Designing a minibinder against the sigma factor SigX

The target, RNA polymerase sigma factor SigX from Eubacteriales: MNNSEFELVYQKYAKQLFYFLLKLCGDYDMAEDLAQETFMRAYQSIDSFRGDCRLDVWLCQIGKNLFYNQQRRDDRLAGSDGMEKMPGKENIEEATIRSHMARDVIKQVRTVPEPYQTVFLLRIILEYDYKKIGECYGNSDVWARVVFYRAKNMLQKKLKEELHYEV

The starting binder, 86 residues long: MSLSPKELYDAAQKLLKLMDKSRDDETFDEFRKIFHALPKPDRELVMFMILAMILNRFLNGGDDDDDDIEDLLDDDDDDDDDDDDD

Modelled complex:
């Protein structure tokens, strides 16, 4: 695929990529920056792209890797989770706990090996059904269901081992 | 932190619904308008509320898809499928 063809196809997927990154990072401006950097990286690498997976999956893989690399850097510079607890204990406190847990889950996904990491994010963030995930990998919907199930189990184990605080 | 918990939840649901709809310019512009109308400190919290809503569908077992998996794992006595994964 040449660069002119890539630009046309990228326009087809740009909004989906932005929403994927926005859900992943929770920050509008960061999602825009990651989407722009994803385009640049993909543009530089498009001649290496073999079509082994769908282009939208490939863009998401680049974008998530950029996100997780930035997250590692930010973790080392900031040192803490940074989110203060909200006032109150009732529904507010429970929503805050679920929000922290959701962030922790996404943070732990970076430790899961492929293809489990990408399949988990395709299912959760892009809401691809198992048939579509299977097609992206040249596999069945059954394969995708098994891979996603194993990814969930890996994450649950990591959450217990790494985040023993009051989850 | 100017929005009430109900207002935060309502915003999260509306934004999630827009993100699930068509990826056309009109829907995207509506998403941007609603998102940027949120007070700045609420924006990140709303996004993580959205993520929590999404994860709750898949991690807490309210989804019946996982009940079928155990049967599928038991039927894997043929090794031909392993050759195609990598």
């Amino acid at each position: 695929m040449n660069n002119s063809e890539f630009e046309l196809v990228y326009q087809k997927y740009a909004k989906q990529l932005f929403y994927f990154l926005l859900k992943l990072c929770g920050d509008y401006d960061m999602a825009e920056d990651l989407a722009q950097e994803t385009f640049m990286r993909a543009y530089q690498s498009i001649d290496s792209f073999r079509g082994d997976c769908r282009l939208d999956v490939w863009l998401c893989q680049i974008g998530k890797n950029l996100f997780y690399n930035q997250q590692r850097r930010d973790d080392r510079l900031a040192g803490s989770d940074g989110m203060e607890k909200m006032p109150g204990k009732e529904n507010i406190e429970e929503a805050t706990i679920r929000s922290h847990m959701a962030r922790d889950v996404i943070k732990q996904v970076r430790t899961v090996p492929e293809p489990y990491q990408t399949v988990f994010l395709l299912r959760i963030i892009l809401e691809y059904d198992y048939k579509k995930i299977g097609e992206c990998y040249g596999n069945s919907d059954v394969w995708a269901r098994v891979v996603f199930y194993r990814a969930k189990n890996m994450l649950q184990k990591k959450l217990k081992e790494e985040l023993h605080y009051e989850v | 932190m100017s929005l009430s918990p109900k207002e935060l939840y309502d915003a999260a649901q509306k934004l999630l619904k827009l993100m699930d709809k068509s990826r056309d310019d009109e829907t995207f512009d509506e998403f941007r308008k609603i998102f940027h109308a949120l007070p700045k400190p609420d924006r990140e919290l709303v996004m993580f509320m959205i993520l929590a809503m999404i994860l709750n569908r898949f991690l807490n077992g309210g989804d019946d898809d996982d009940d079928d998996i155990e049967d599928l794992l038991d039927d894997d006595d043929d090794d031909d499928d392993d050759d195609d994964d990598d």

The site is mostly helical. Binder helices 1 and 2 cover target residues from K15 to Y28. Helix 3 lies along a nonpolar surface that includes target L22, A102, I106 and I124, while helix 4, ahead of an acidic tail, reaches target V146 and Y149. All structures and binding effects here are computed, not measured, and may be mistaken.

What happens when the binder takes R23Y, in the loop after helix 1, and F58Y, in helix 3?

Prediction: The mutant ranks higher and becomes the incumbent, the design on which further edits are made. Y23 keeps arginine's contacts with target K15 and Y19 and adds Q16; removing a positive charge beside that lysine may help. Y58 stays against target R123 and I124 but loses F148 and a backbone hydrogen bond to K152. Neither edit can be credited alone.

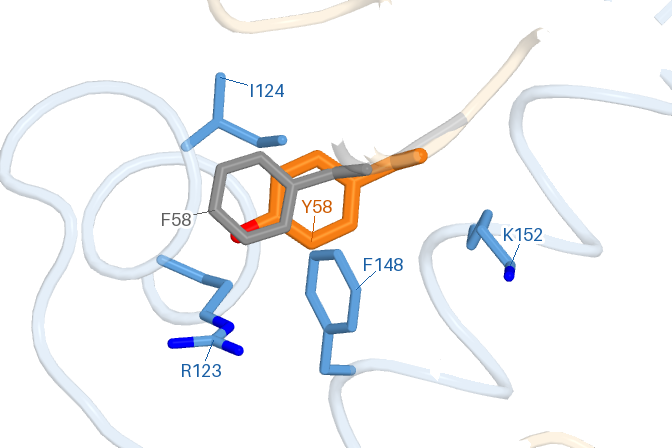
F58Y beside target R123, I124, F148 and K152, with the old side chain gray, the new one orange and target residues blue. These views use one predicted model apiece and draw its polar contacts as dashes; the description keeps to bonds found in a majority of the models.

How does the incumbent respond to M19Q in helix 1, F31Y in helix 2 and D66V in a loop?

Prediction: The modelled interface deteriorates sharply, leaving no reliable pose. Binder M19 had rested against target Y19 and K23, F31 against target Y19 and L22, and D66 had paired with target K152. Making two packing residues more polar while removing a salt bridge plausibly explains the loss.

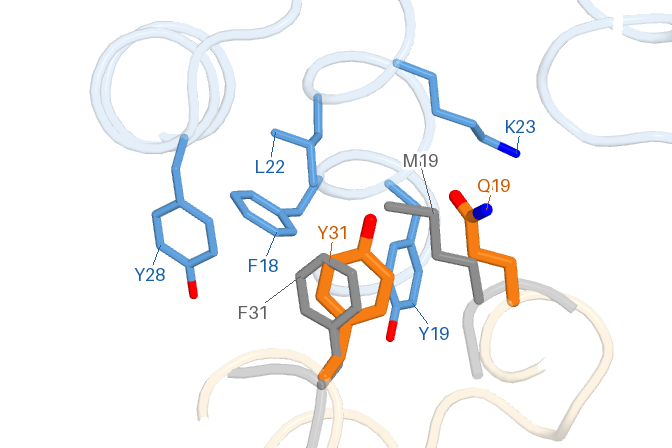
F31Y and M19Q with target F18, Y19, L22, K23 and Y28.

What about M47E and Y58S in helix 3, with I69R in helix 4?

Prediction: This mutant ranks far lower and cannot be placed with confidence. In the incumbent, M47 meets target L22, K23 and G26, Y58 covers target R123 and I124, and I69 touches target Y149. Two nonpolar side chains become charged and a large ring disappears, so all three patches may suffer.

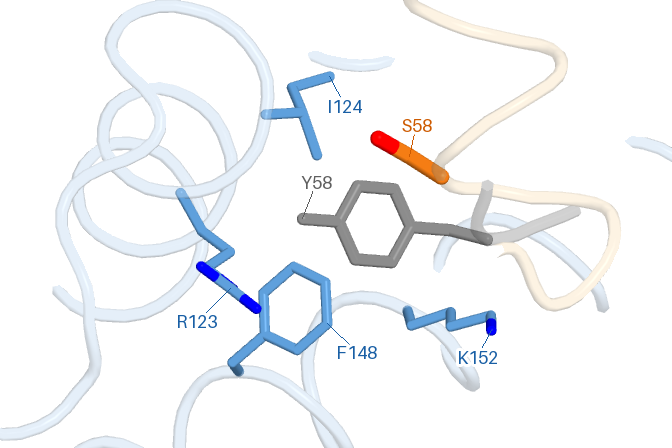
Y58S with target R123, I124, F148 and K152.

How do F28Y in helix 2 and L45M in helix 3 fare?

Prediction: The mutant is predicted to bind more weakly. The binder's new tyrosine retains target K15, F18 and Y19, and M45 reaches target T96 where leucine only grazed the surface. These contacts do not explain the decline, although a hydroxyl could be costly to bury.

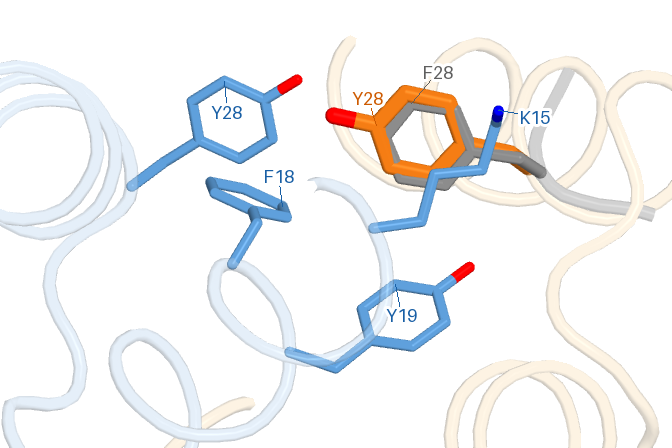
Binder F28Y with target K15, F18, Y19 and Y28.

What follows from D25L in helix 2, together with L45M and I54F in helix 3?

Prediction: The combination is computed to be strongly unfavorable, and its pose is uncertain. Leucine cannot reproduce the salt bridge from binder D25 to target K15. Phenylalanine may also be too bulky for the space I54 fills against target K23 and I124.

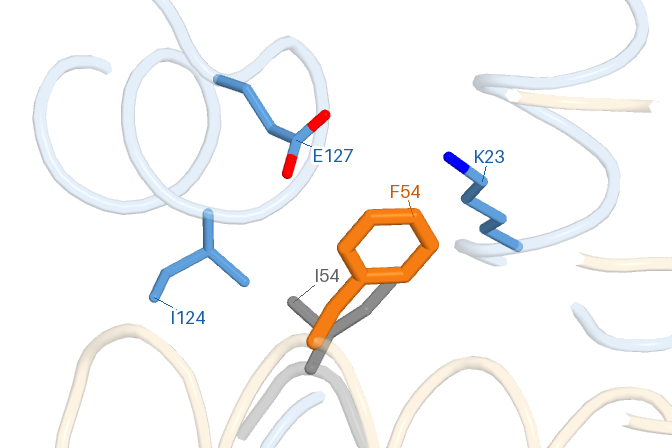
I54F with target K23, I124 and E127.

Does the ranking move with Y23L in the loop and E44M in helix 3?

Prediction: It stays about level, and the incumbent remains. L23 holds target Q16 and Y19 but loses K15. M44 meets target D27 and M86, where glutamate made little contact, while binder L55 loses target I124. Gains and losses may cancel.

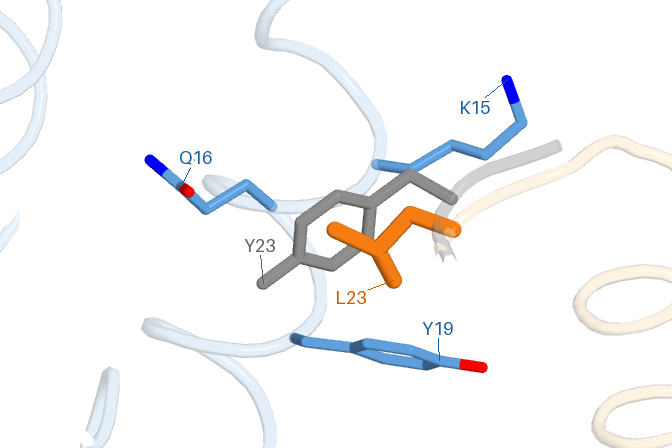
Y23L with target K15, Q16 and Y19.

What if asparagine enters helices 3 and 4 through R57N, D68N and L73N?

Prediction: Computed binding hardly changes. The salt bridge from R57 to target E127 goes, as do L73's packing against target V146 and Y149 and D68's faint touch on target R145. Either these contacts contribute little, or new ones compensate: binder D20 pairs with target K23, and binder M49 meets target A95.

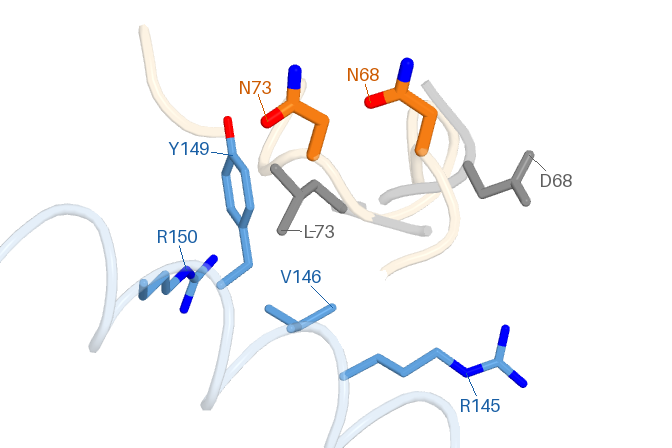
L73N and D68N with target R145, V146, Y149 and R150.

How does helix 3 take A52Q, I54L and L59M?

Prediction: The modelled interface improves, and all three edits pass into the new incumbent. Where A52 touched target R98, Q52 lies against target A102 and hydrogen bonds to its backbone. Binder position 54 trades target K23 and I124 for E127. M59 keeps leucine's contact with target K152 and adds F120. The longer reach of glutamine and flexible methionine may suit this surface, though their contributions are not separated.

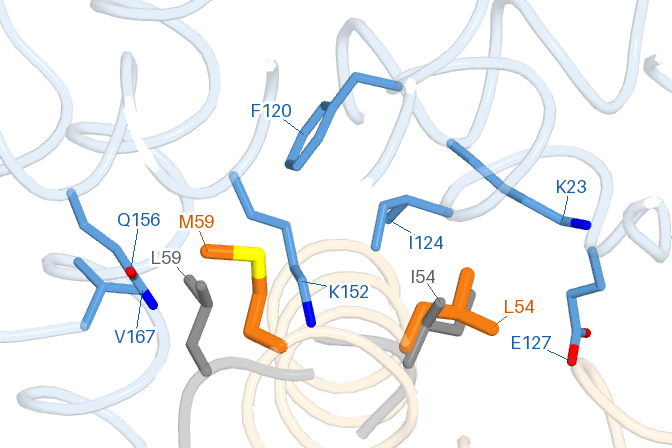
L59M and I54L with target residues including K23, F120, I124, E127 and K152.

What comes of combining Y23L in the loop, M47E in helix 3 and I69M in helix 4?

Prediction: Binding is predicted to be much weaker. L23 loses target K15, E47 keeps target L22 and G26 but loses K23, and M69 extends from target Y149 to R145 and V146. Since Y23L was tolerated earlier and M47E appears in another steep decline, a carboxylate in methionine's packing site is the likeliest cause.

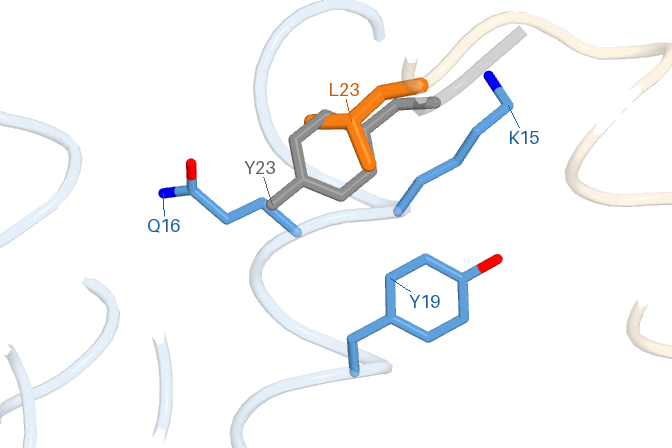
Y23L beside target K15, Q16 and Y19.

What is the effect of H36M in helix 2 and D82F in the tail?

Prediction: The pair is computed to be roughly neutral. Methionine lies against target Y28 just as histidine did, and binder position 82 finds no lasting partner with either side chain. A few contacts appear elsewhere without displacing the incumbent.

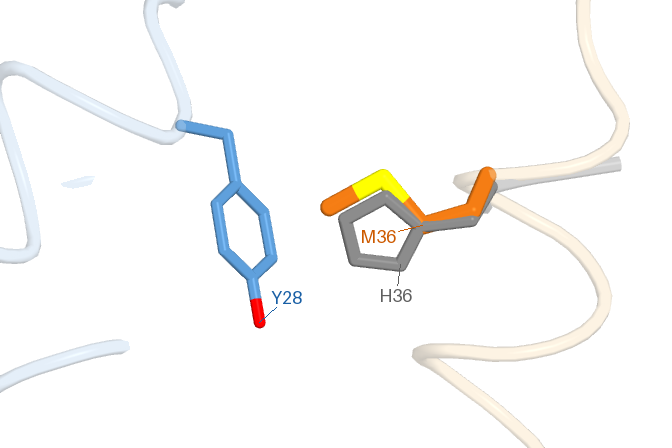
H36M with target Y28.

Where does a mutant with F48A in helix 3 and D84L in the tail rank?

Prediction: It ranks alongside the incumbent. F48 only brushed target A102 and R103, which may be why its ring is dispensable, and A48 settles against target S99. Binder Q52 loses its hydrogen bond, and position 84 stays unengaged.

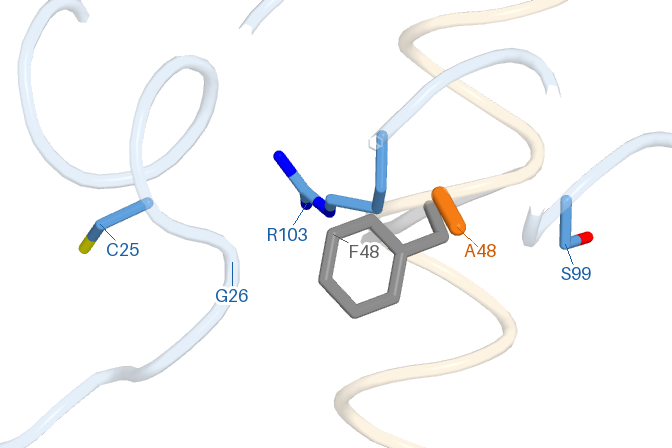
F48A with target C25, G26, S99 and R103.

And S22G in the loop, P41K in helix 3 and D82F in the tail?

Prediction: The modelled interface is about as good as before. None of these positions held the target steadily, and afterward G22 merely skims target Y19. Binder Q52 again loses its hydrogen bond at no evident cost, suggesting that the bond is not essential.

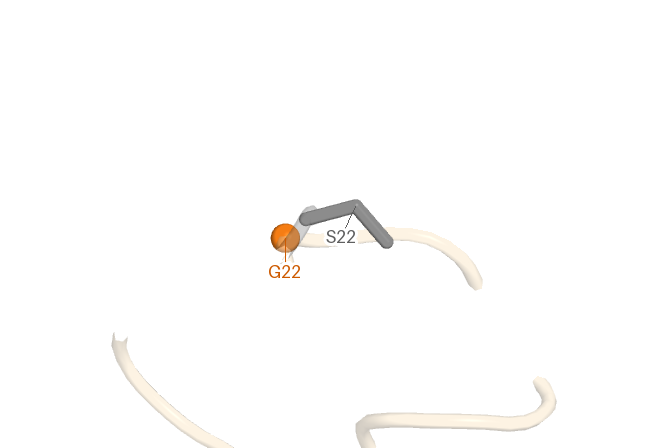
S22G, with no target residue close enough to draw.

What does a charge reversal in helix 4, D68K, do alongside D84L?

Prediction: Expected binding is essentially unchanged. Neither position makes a persistent contact before or after, so the charges there probably matter little to the target.

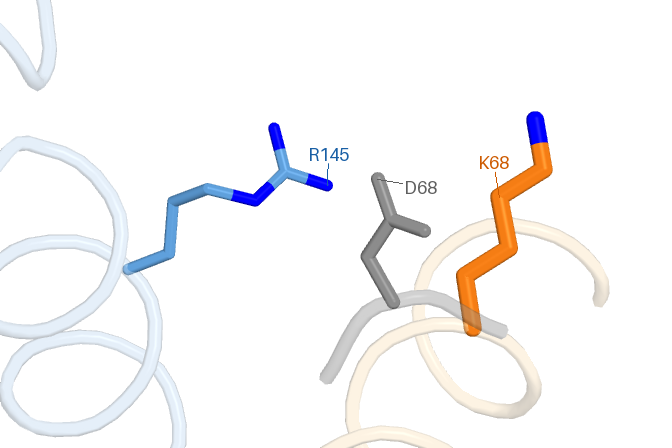
D68K with target R145.

What if both edits fall in the tail, as D80K and D82F?

Prediction: The mutant roughly ties with the incumbent. Like the aspartates they replace, the lysine and phenylalanine find no stable place on the target, consistent with a tail left in solvent.

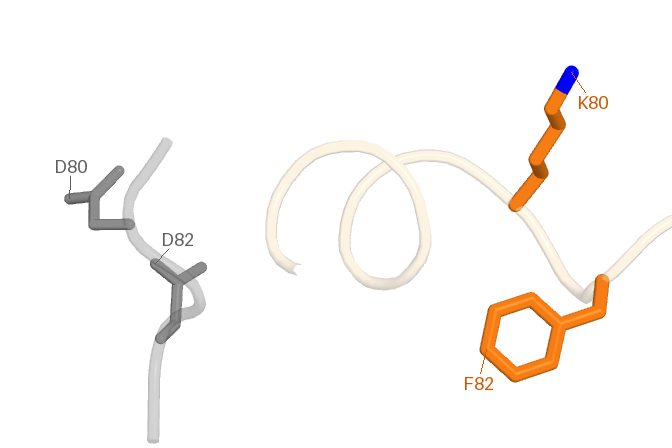
D80K and D82F, with the old binder laid onto the new pose and no target residue near enough to draw.

How do L8V in helix 1 and L54F and M59Q in helix 3 compare?

Prediction: They rank far lower, with no trustworthy pose. L8 had no steady target contact, but L54 lay against target E127, and M59 against target F120 and K152. Phenylalanine at binder position 54 again accompanies a large loss, hinting at crowding. Polar glutamine may also suit the target's F120 ring poorly, and L8V could disturb the binder's own fold.

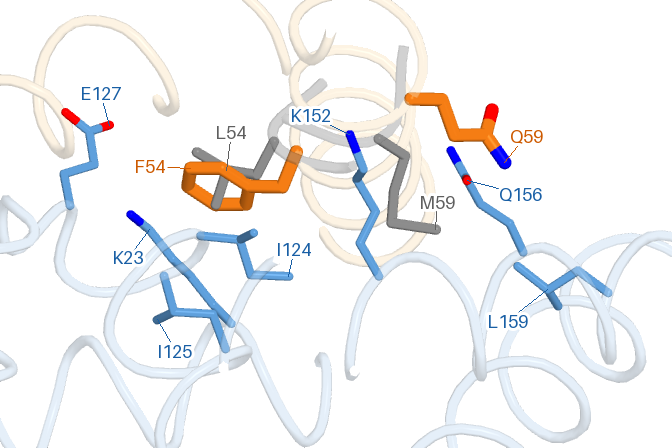
M59Q and L54F with target residues including K23, I124, E127 and K152.

What happens with I69A in helix 4 and D84L in the tail?

Prediction: Little changes in computed binding. Isoleucine touched target Y149, whereas alanine touches target V146, and binder position 84 remains free. Helix 4 apparently does not need a large side chain here.

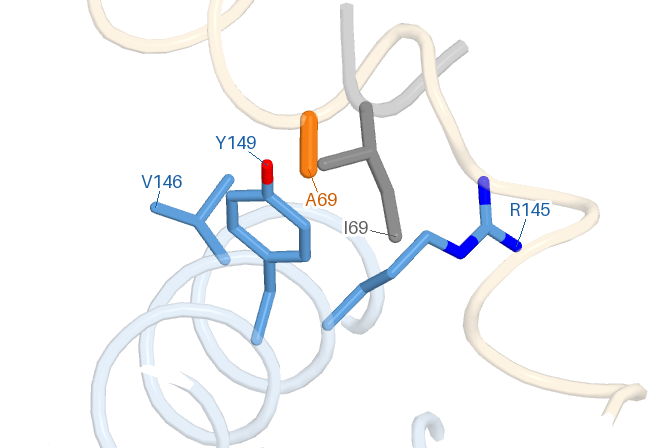
I69A with target R145, V146 and Y149.

How does K21E in helix 1 behave when paired with D84L?

Prediction: This mutant ranks about the same. Neither position engages the target in either design. Elsewhere binder L54 picks up target K23 and binder Q52 loses its hydrogen bond, with no clear net effect.

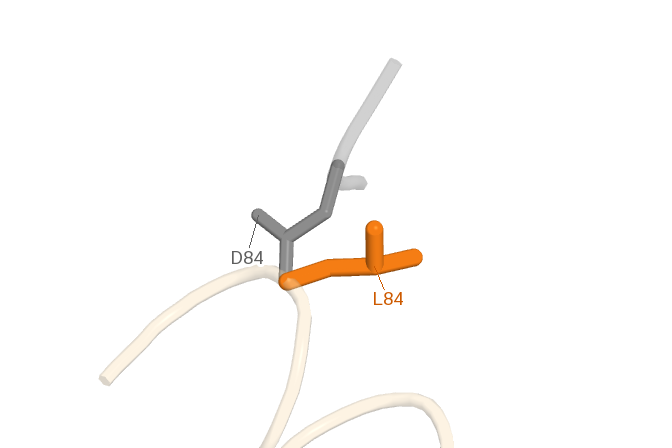
D84L, with no target residue within drawing distance.

What results from R32V in helix 2, M47R in helix 3 and L73R in helix 4?

Prediction: The set is computed to be highly unfavorable, and no dependable pose emerges. R32 had leaned on target Y28, M47 on target L22, K23 and G26, and L73 on target V146 and Y149. Arginine at binder position 47 would put positive charge into a packing site beside a lysine. That fits the declines seen with glutamate there, though the other edits may contribute.

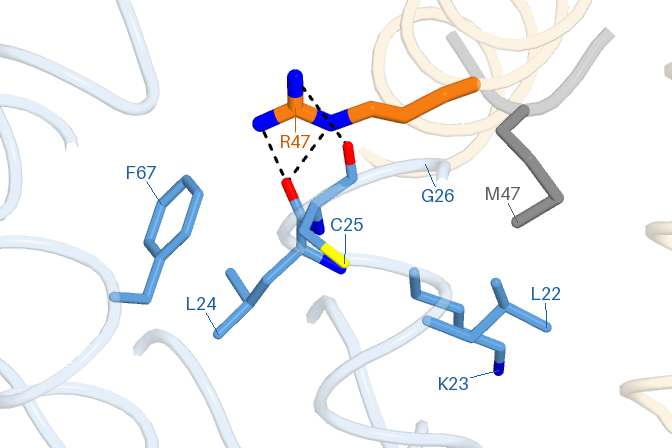
M47R with target L22, K23, L24, C25, G26 and F67.

The best design overall carries R23Y, A52Q, I54L, F58Y and L59M. It has a confidently modelled interface and is predicted to bind much more tightly than the start.

Its sequence: MSLSPKELYDAAQKLLKLMDKSYDDETFDEFRKIFHALPKPDRELVMFMILQMLLNRYMNGGDDDDDDIEDLLDDDDDDDDDDDDD

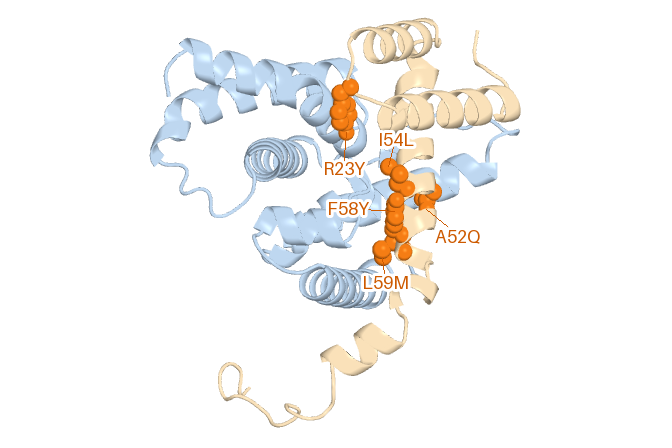
The whole final complex, with the target pale blue, the binder pale orange and side chains that differ from the start as orange spheres.

The predictions favor aromatic and nonpolar cover over the target's K15 to Y28 stretch, supplied by binder M19, Y23, F28, F31 and F35, with D25 pairing with target K15. Leucine appears tolerable at binder position 23, whereas mutants that make positions 19, 28 or 31 more polar rank lower.

Along helix 3, they favor uncharged methionine at 47, leucines at 51 and 55 against the target's A102 patch, and an aliphatic side chain at 54. The preferred combination also has glutamine at 52, methionine at 59 reaching target F120, and tyrosine at 58, which in the final model covers target R123 and I124 and hydrogen bonds to E127. Helix 4 accepts smaller or polar replacements in several mutants, and tail edits bring no predicted gain.

Because every mutant combines edits, these preferences remain inferences. The changes the predictions most consistently argue against are a charge of either sign at binder position 47 and a bulky phenylalanine at 54.